# Fitting a minibinder to an Actinomycetes oxidoreductase

A surface that mixes charged and nonpolar groups poses a chemical problem: a binder must cover the nonpolar side chains without stranding nearby charges away from water. This site on an oxidoreductase from Actinomycetes combines arginine-rich helices, aromatic side chains and a threonine-rich loop.

Target sequence: MGLFDALRRRKGKGAPKRGKPGTLRGVSPADLDHLDRWAATHRGVEAYVEPRTTVTDTTVVLVAHDGEWTRRRIGSLETAQKFGRKRSIPVYEVAKTGYPKRMRQYTERQRLLRKKAQRERDTKPD

Starting minibinder, 63 residues: NNYSDDQFLDYFYLRPGDILEAAGIGDVTEEDLEDMSDAELLAFYRRNRRRMRRFLREFFGRQ

All structures, and all judgments of whether binding strengthens, weakens or holds, are computed rather than measured. Each candidate is made from the incumbent, the best design so far, and compared with it. Replacements are always in the binder.

## Glu58Ile

Glu58Ile, in helix 4, is predicted to be tolerated. The glutamate rests against target Thr53 and hydrogen-bonds to the backbone of target Thr54. The isoleucine side chain cannot form that bond and only grazes the loop. The contacts do not explain why this costs so little. The starting design remains the incumbent.

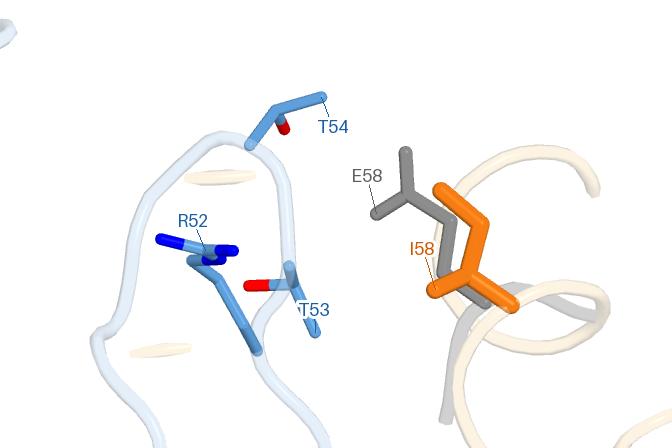
Glu58Ile, with the old side chain gray, the new one orange, and target Arg52, Thr53 and Thr54 blue. Here and below, any dashes link polar atoms that lie close in one sampled model; the discussion ignores those that don't recur across predictions.

## Leu9Ala

Shortening a helix 1 side chain with Leu9Ala is predicted to be damaging. Leucine lies against target Arg104, which also forms salt bridges with binder Asp6 and Asp10. The alanine variant cannot be placed reliably, perhaps because a methyl group is too short to support that arginine. Leucine stays.

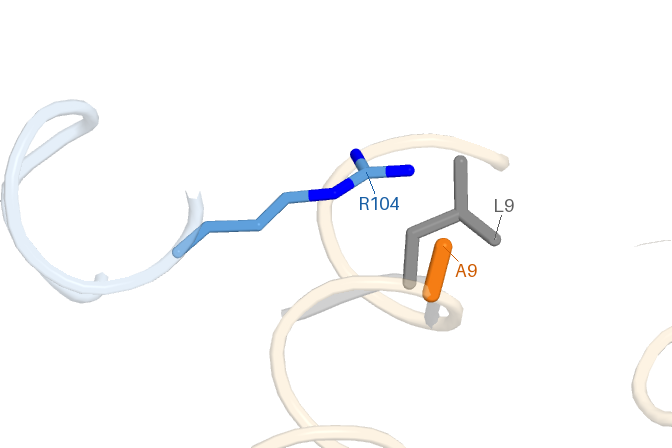
Leu9Ala beside target Arg104.

## Pro16Tyr, Glu34Gln and Asp35Tyr

Together, Pro16Tyr, Glu34Gln and Asp35Tyr are predicted to be severely damaging. In the incumbent, Pro16 of helix 2 has no lasting contact, while in helix 3 Glu34 meets target Arg111 and Asp35 brushes target Lys115. No dependable complex emerges. Removing acids near a basic helix could be responsible, as could losing proline's backbone constraint.

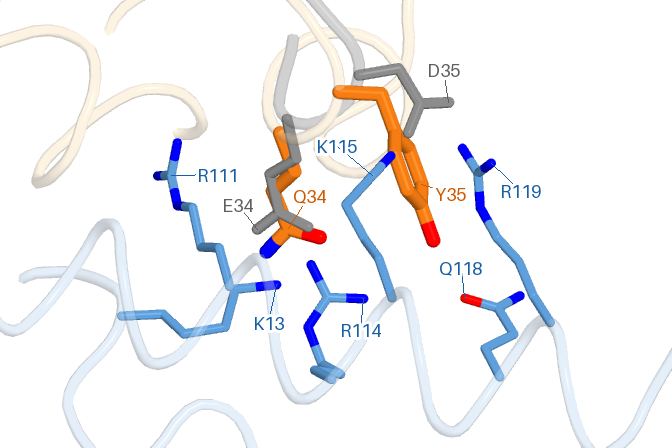
Glu34Gln and Asp35Tyr overlaid on the incumbent's pose, near target Arg111, Arg114 and Lys115.

## Glu21Val, Glu58His and Phe60Leu

The candidate carrying Glu21Val, Glu58His and Phe60Leu is predicted to be damaging to binding. Glu21, in binder helix 2, originally touches target Val55, while binder Glu58 meets the threonine loop and binder Phe60 meets target Val94. The new arrangement is uncertain, so no single replacement can be blamed.

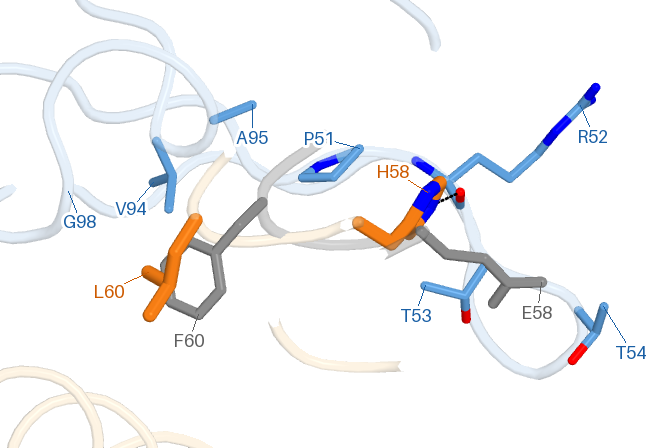
Glu58His and Phe60Leu near target Thr53, Thr54 and Val94.

## Tyr13Phe, Asp35Ser and Gly61Glu

A damaging effect is predicted for Tyr13Phe with Asp35Ser and Gly61Glu. Tyr13, in binder helix 1, lies across target Arg104, Thr107, Glu108 and Arg111, whereas Asp35 and the loop residue Gly61 hardly engage the target. Phenylalanine keeps the ring but lacks the hydroxyl. That may matter among polar neighbours, but there is no trustworthy pose, and the other replacements also alter charge.

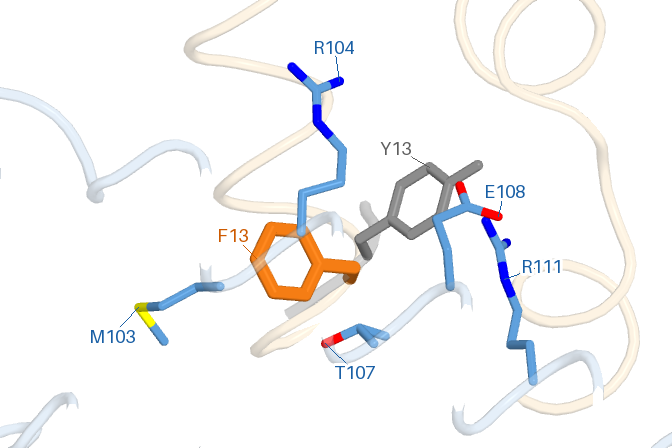
Tyr13Phe among target Arg104, Thr107, Glu108 and Arg111.

## Arg15Ile, Glu30Arg and Glu58Pro

Arg15Ile, Glu30Arg and Glu58Pro are predicted to be tolerated as a set, leaving the incumbent in place. Arg15, in a binder loop, forms a salt bridge with target Glu50 and a hydrogen bond to target Thr56, but sits near the like charge of target Arg71. Isoleucine gives up all of this.

The binder shifts: Arg30 in helix 3 reaches target Trp69, itself close to Arg71, Pro58 meets target Pro51, and Ile19 meets target Thr56. These gains may offset the losses, which include part of binder Tyr13's packing.

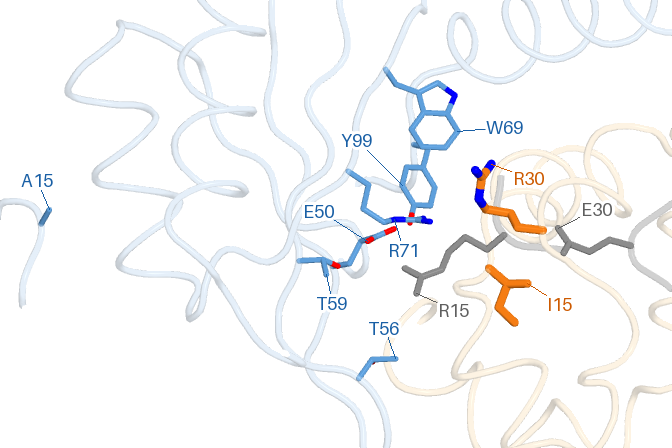
Arg15Ile and Glu30Arg with target Glu50, Thr56, Trp69 and Arg71.

## Arg15Trp, Glu34Lys and Arg54Lys

Combining Arg15Trp, Glu34Lys and Arg54Lys is predicted to be neutral. Tryptophan trades the salt bridge for hydrogen bonds to target Glu50 and Tyr99, and spreads over target Val61, Trp69, Arg71, Tyr99 and Met103. Binder Lys34 contacts target Arg111 and Arg114, while Lys54, in helix 4, finds no steady partner. Binder Leu14 loses its hold on target Trp69 and its backbone bond to Arg71, so the new ring may largely substitute for existing contacts. Nothing is carried forward.

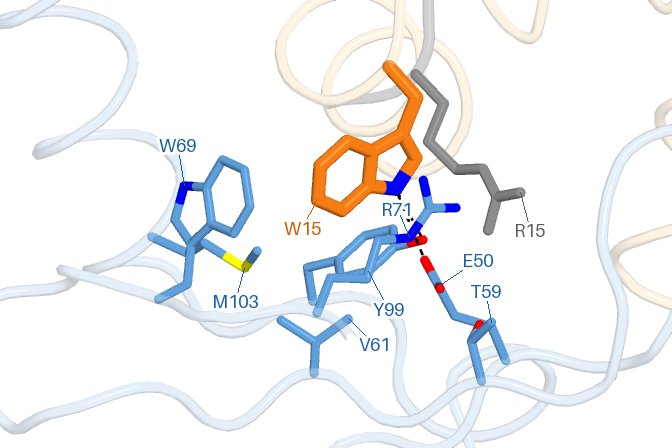
Arg15Trp among target Glu50, Trp69, Arg71, Tyr99 and Met103.

## Phe12Gln, Tyr13Lys and Leu14Met

Rebuilding the end of helix 1 with Phe12Gln, Tyr13Lys and Leu14Met is predicted to be highly damaging. Phe12 only skims target Arg111, but Leu14 nestles against target Trp69, Tyr99 and Met103. The candidate has no convincing placement. Lysine at position 13 would bring positive charge between target Arg104 and Arg111, a plausible cause that is not isolated here.

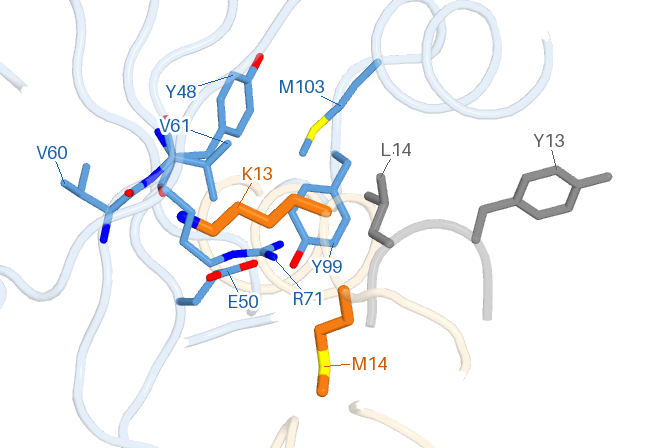
Tyr13Lys and Leu14Met overlaid on the incumbent's pose, with target Arg71, Tyr99 and Met103.

## Phe59Met

Phe59Met, in helix 4, is predicted to be advantageous. Phenylalanine contacts target Glu50, Pro51, Val94 and Tyr99. Methionine keeps Glu50 and Pro51, releases the others and reaches target Thr53, while binder Arg54 gains a hydrogen bond to target Thr54. A flexible, unbranched side chain may let the helix settle better against this loop than a rigid ring does. This candidate becomes the incumbent.

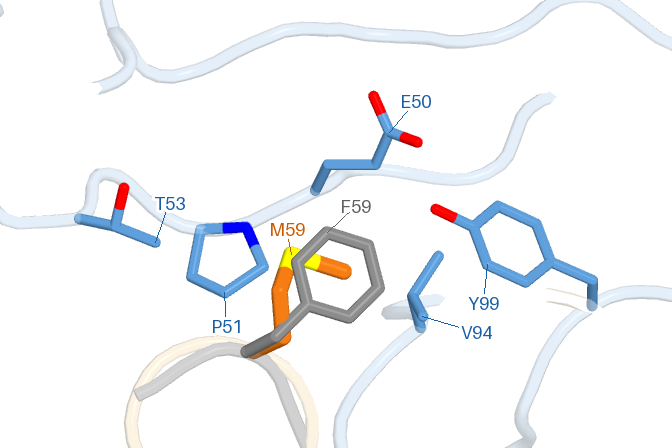
Phe59Met with target Glu50, Pro51, Thr53, Val94 and Tyr99.

## Asp18Ala

In helix 2, Asp18Ala is predicted to be damaging. Aspartate sits against target Thr56, whereas alanine scarcely reaches it or Val55. The bond from binder Arg54 to target Thr54 also disappears. New packing by binder Arg15 and Glu21 apparently fails to compensate, and aspartate is retained.

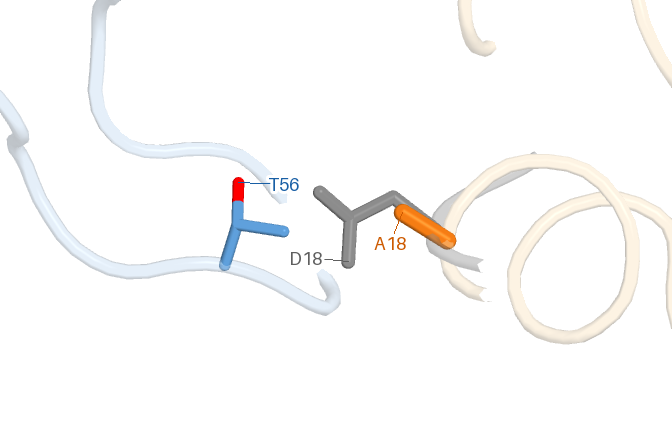
Asp18Ala beside target Thr56.

## Glu58Asn

Glu58Asn is predicted to be strongly damaging. In this incumbent, glutamate touches target Thr53 and hydrogen-bonds to both the backbone and side chain of target Thr54. The shorter, neutral asparagine yields no reliable complex. Lost bonds are an incomplete explanation, since isoleucine is tolerated in the starting design; the position may matter more beside Met59.

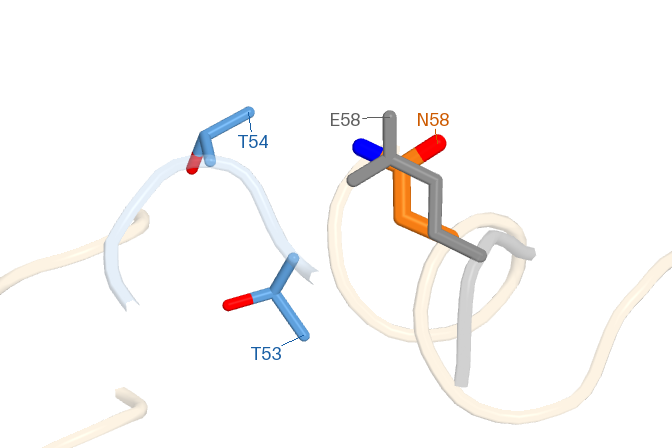
Glu58Asn beside target Thr53 and Thr54.

## Arg15Gln, Met59Phe and Phe60Tyr

The set Arg15Gln, Met59Phe and Phe60Tyr is predicted to be severely damaging. Gln15 hydrogen-bonds to target Arg71 but abandons target Glu50 and Thr56. Phe59 resumes its earlier contacts, Tyr60 leans on target Val94, and binder Arg54 loses its bond to target Thr54. Undoing the favorable methionine probably contributes. The missing salt bridge is a less certain cause, because other candidates tolerate its loss.

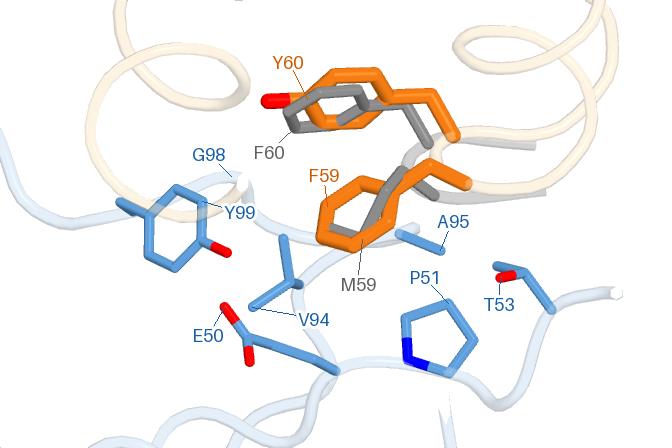
Met59Phe and Phe60Tyr near target Glu50, Pro51, Val94 and Tyr99.

## Phe12Asp, Pro16Tyr and Glu58Tyr

For Phe12Asp, Pro16Tyr and Glu58Tyr, the predicted effect is very damaging. Binder Phe12 and Pro16 make only glancing contact with target Arg111, so replacing them might chiefly disturb the binder's own fold. Tyr58 puts a bulky ring where a carboxylate bonds to target Thr54. Without a credible pose, these possibilities stay unresolved.

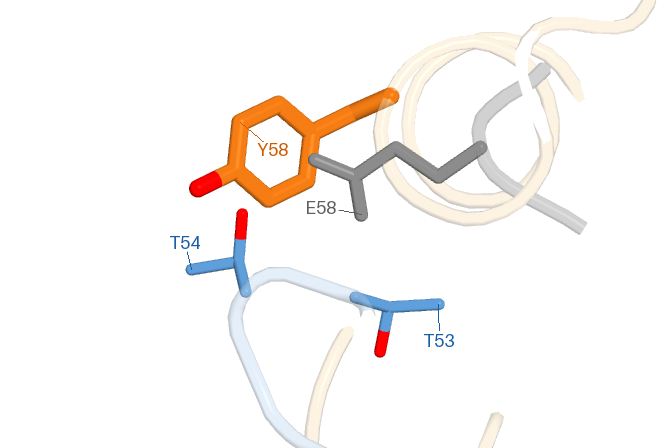
Glu58Tyr overlaid on the incumbent's pose, beside target Thr53 and Thr54.

## Arg54Gln, Glu58Asp and Phe60Trp

Arg54Gln, Glu58Asp and Phe60Trp, all in helix 4, are predicted to be advantageous. Gln54 loses arginine's hydrogen bond to target Thr54. Asp58 keeps the contact with target Thr53 and the bond to the Thr54 backbone, and Trp60 just brushes target Ala95. Binder Glu21 regains target Val55, but the contacts offer little explanation for the improvement. All three replacements enter the new incumbent.

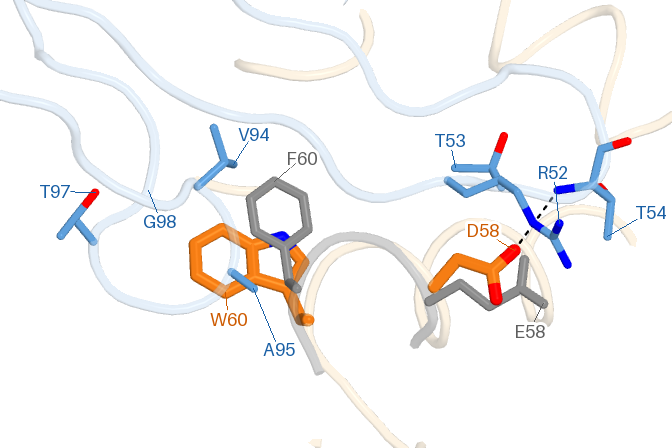
Glu58Asp and Phe60Trp near target Thr53, Thr54, Val94 and Ala95.

## Tyr11Gln, Glu34Asp and Asp35Glu

Tyr11Gln with Glu34Asp and Asp35Glu is predicted to be highly damaging. Tyr11, in binder helix 1, touches target Tyr99. Binder Glu34 now lies against target Arg111, pairs with Arg114 and has a backbone hydrogen bond with Lys115, which binder Asp35 grazes. The candidate cannot be positioned with confidence. Since net charge is unchanged, side-chain reach or the loss of nonpolar bulk at position 11 may be responsible.

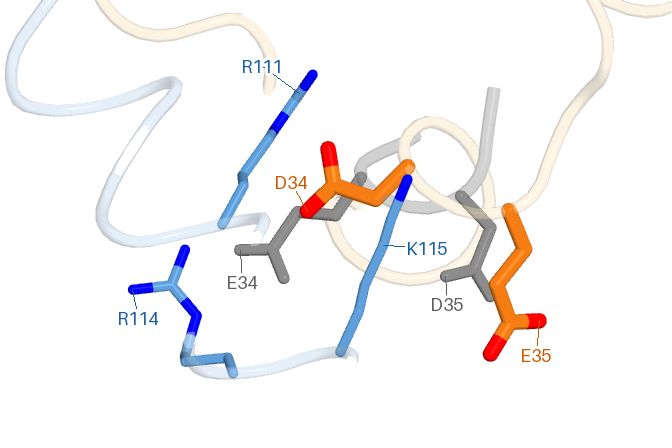
Glu34Asp and Asp35Glu overlaid on the incumbent's pose, near target Arg111, Arg114 and Lys115.

## Phe12Tyr, Arg15Glu and Phe55Tyr

A strongly damaging result is predicted for Phe12Tyr, Arg15Glu and Phe55Tyr. Reversing the charge at position 15 would turn attraction to target Glu50 into repulsion. The tyrosines add hydroxyls near target Arg111 and where Phe55, in binder helix 4, meets target Thr53. Repulsion is a reasonable inference, though no well-defined complex is available to support it.

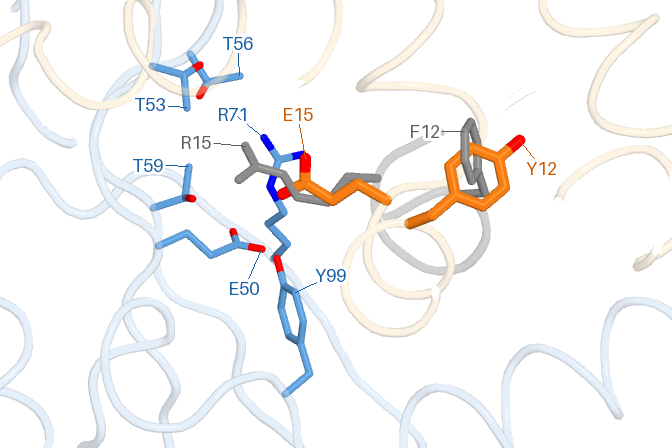
Arg15Glu and Phe12Tyr overlaid on the incumbent's pose, with target Glu50, Thr56, Arg71 and Tyr99.

## Gln54Arg

The reversal Gln54Arg is predicted to be damaging. Arginine rests against target Thr54, which glutamine hardly reaches, so closer contact does not account for the outcome. Added positive charge may be unwelcome near this basic target. This single replacement isolates a preference for glutamine in the present background, and Gln54 stays.

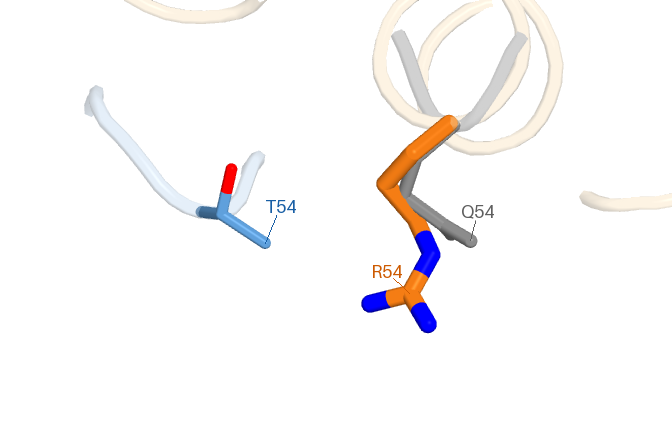
Gln54Arg beside target Thr54.

## Tyr11Leu, Asp58Glu and Trp60Phe

Tyr11Leu, Asp58Glu and Trp60Phe are jointly predicted to be highly advantageous. Leu11 touches target Tyr99 more lightly than tyrosine does, while Phe60 settles against target Val94 and Tyr99. The longer Glu58 bonds to the side chain of target Thr54 as well as its backbone.

Elsewhere, binder Gln54 hydrogen-bonds to target Thr54, Phe55 reaches target Val55, and Glu21 forms a salt bridge with target Lys17. Smaller residues at positions 11 and 60 may let helix 4 seat more closely, although credit belongs to the set. All three are kept.

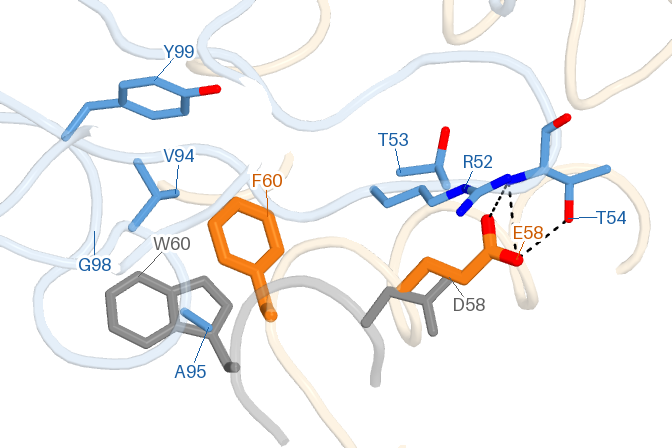
Asp58Glu and Trp60Phe with target Thr53, Thr54, Val94 and Tyr99.

## The resulting design: Tyr11Leu, Arg54Gln and Phe59Met

This last candidate is the best overall and is predicted to bind far better than the start. Positions 58 and 60 have returned to their original residues.

Final sequence: NNYSDDQFLDLFYLRPGDILEAAGIGDVTEEDLEDMSDAELLAFYRRNRRRMRQFLREMFGRQ

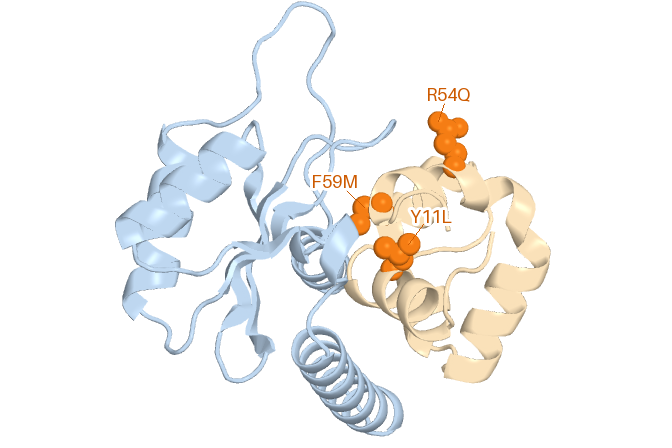
The final complex, with the target pale blue, the binder pale orange, and the side chains changed by Tyr11Leu, Arg54Gln and Phe59Met as orange spheres.

## What this target wants from a binder

The predictions favor acids facing the target's basic residues: binder Asp6 and Asp10 at target Arg104, Asp18 and Glu21 at target Lys17, and Glu34 at target Arg10 and Arg111. Helix 1 supplies the packing, with Leu9 and Tyr13 along the target's arginine-rich helix and Leu14 against target Trp69, Tyr99 and Met103. Binder Arg15 pairs with target Glu50, though isoleucine and tryptophan are tolerated there in combinations that add other contacts.

Along the target's threonine loop, the favored binder residues are a neutral Gln54, an aromatic Phe55, a hydrogen-bonding Glu58 and a flexible Met59. Phe60 covers target Val94 and Tyr99, accompanied by a modestly sized Leu11.

Single replacements argue against alanine at binder positions 9 and 18, arginine at 54, asparagine at 58 and phenylalanine at 59. Grouped replacements warn, less firmly, against positive charge at 13, negative charge at 15 and tyrosine at 16.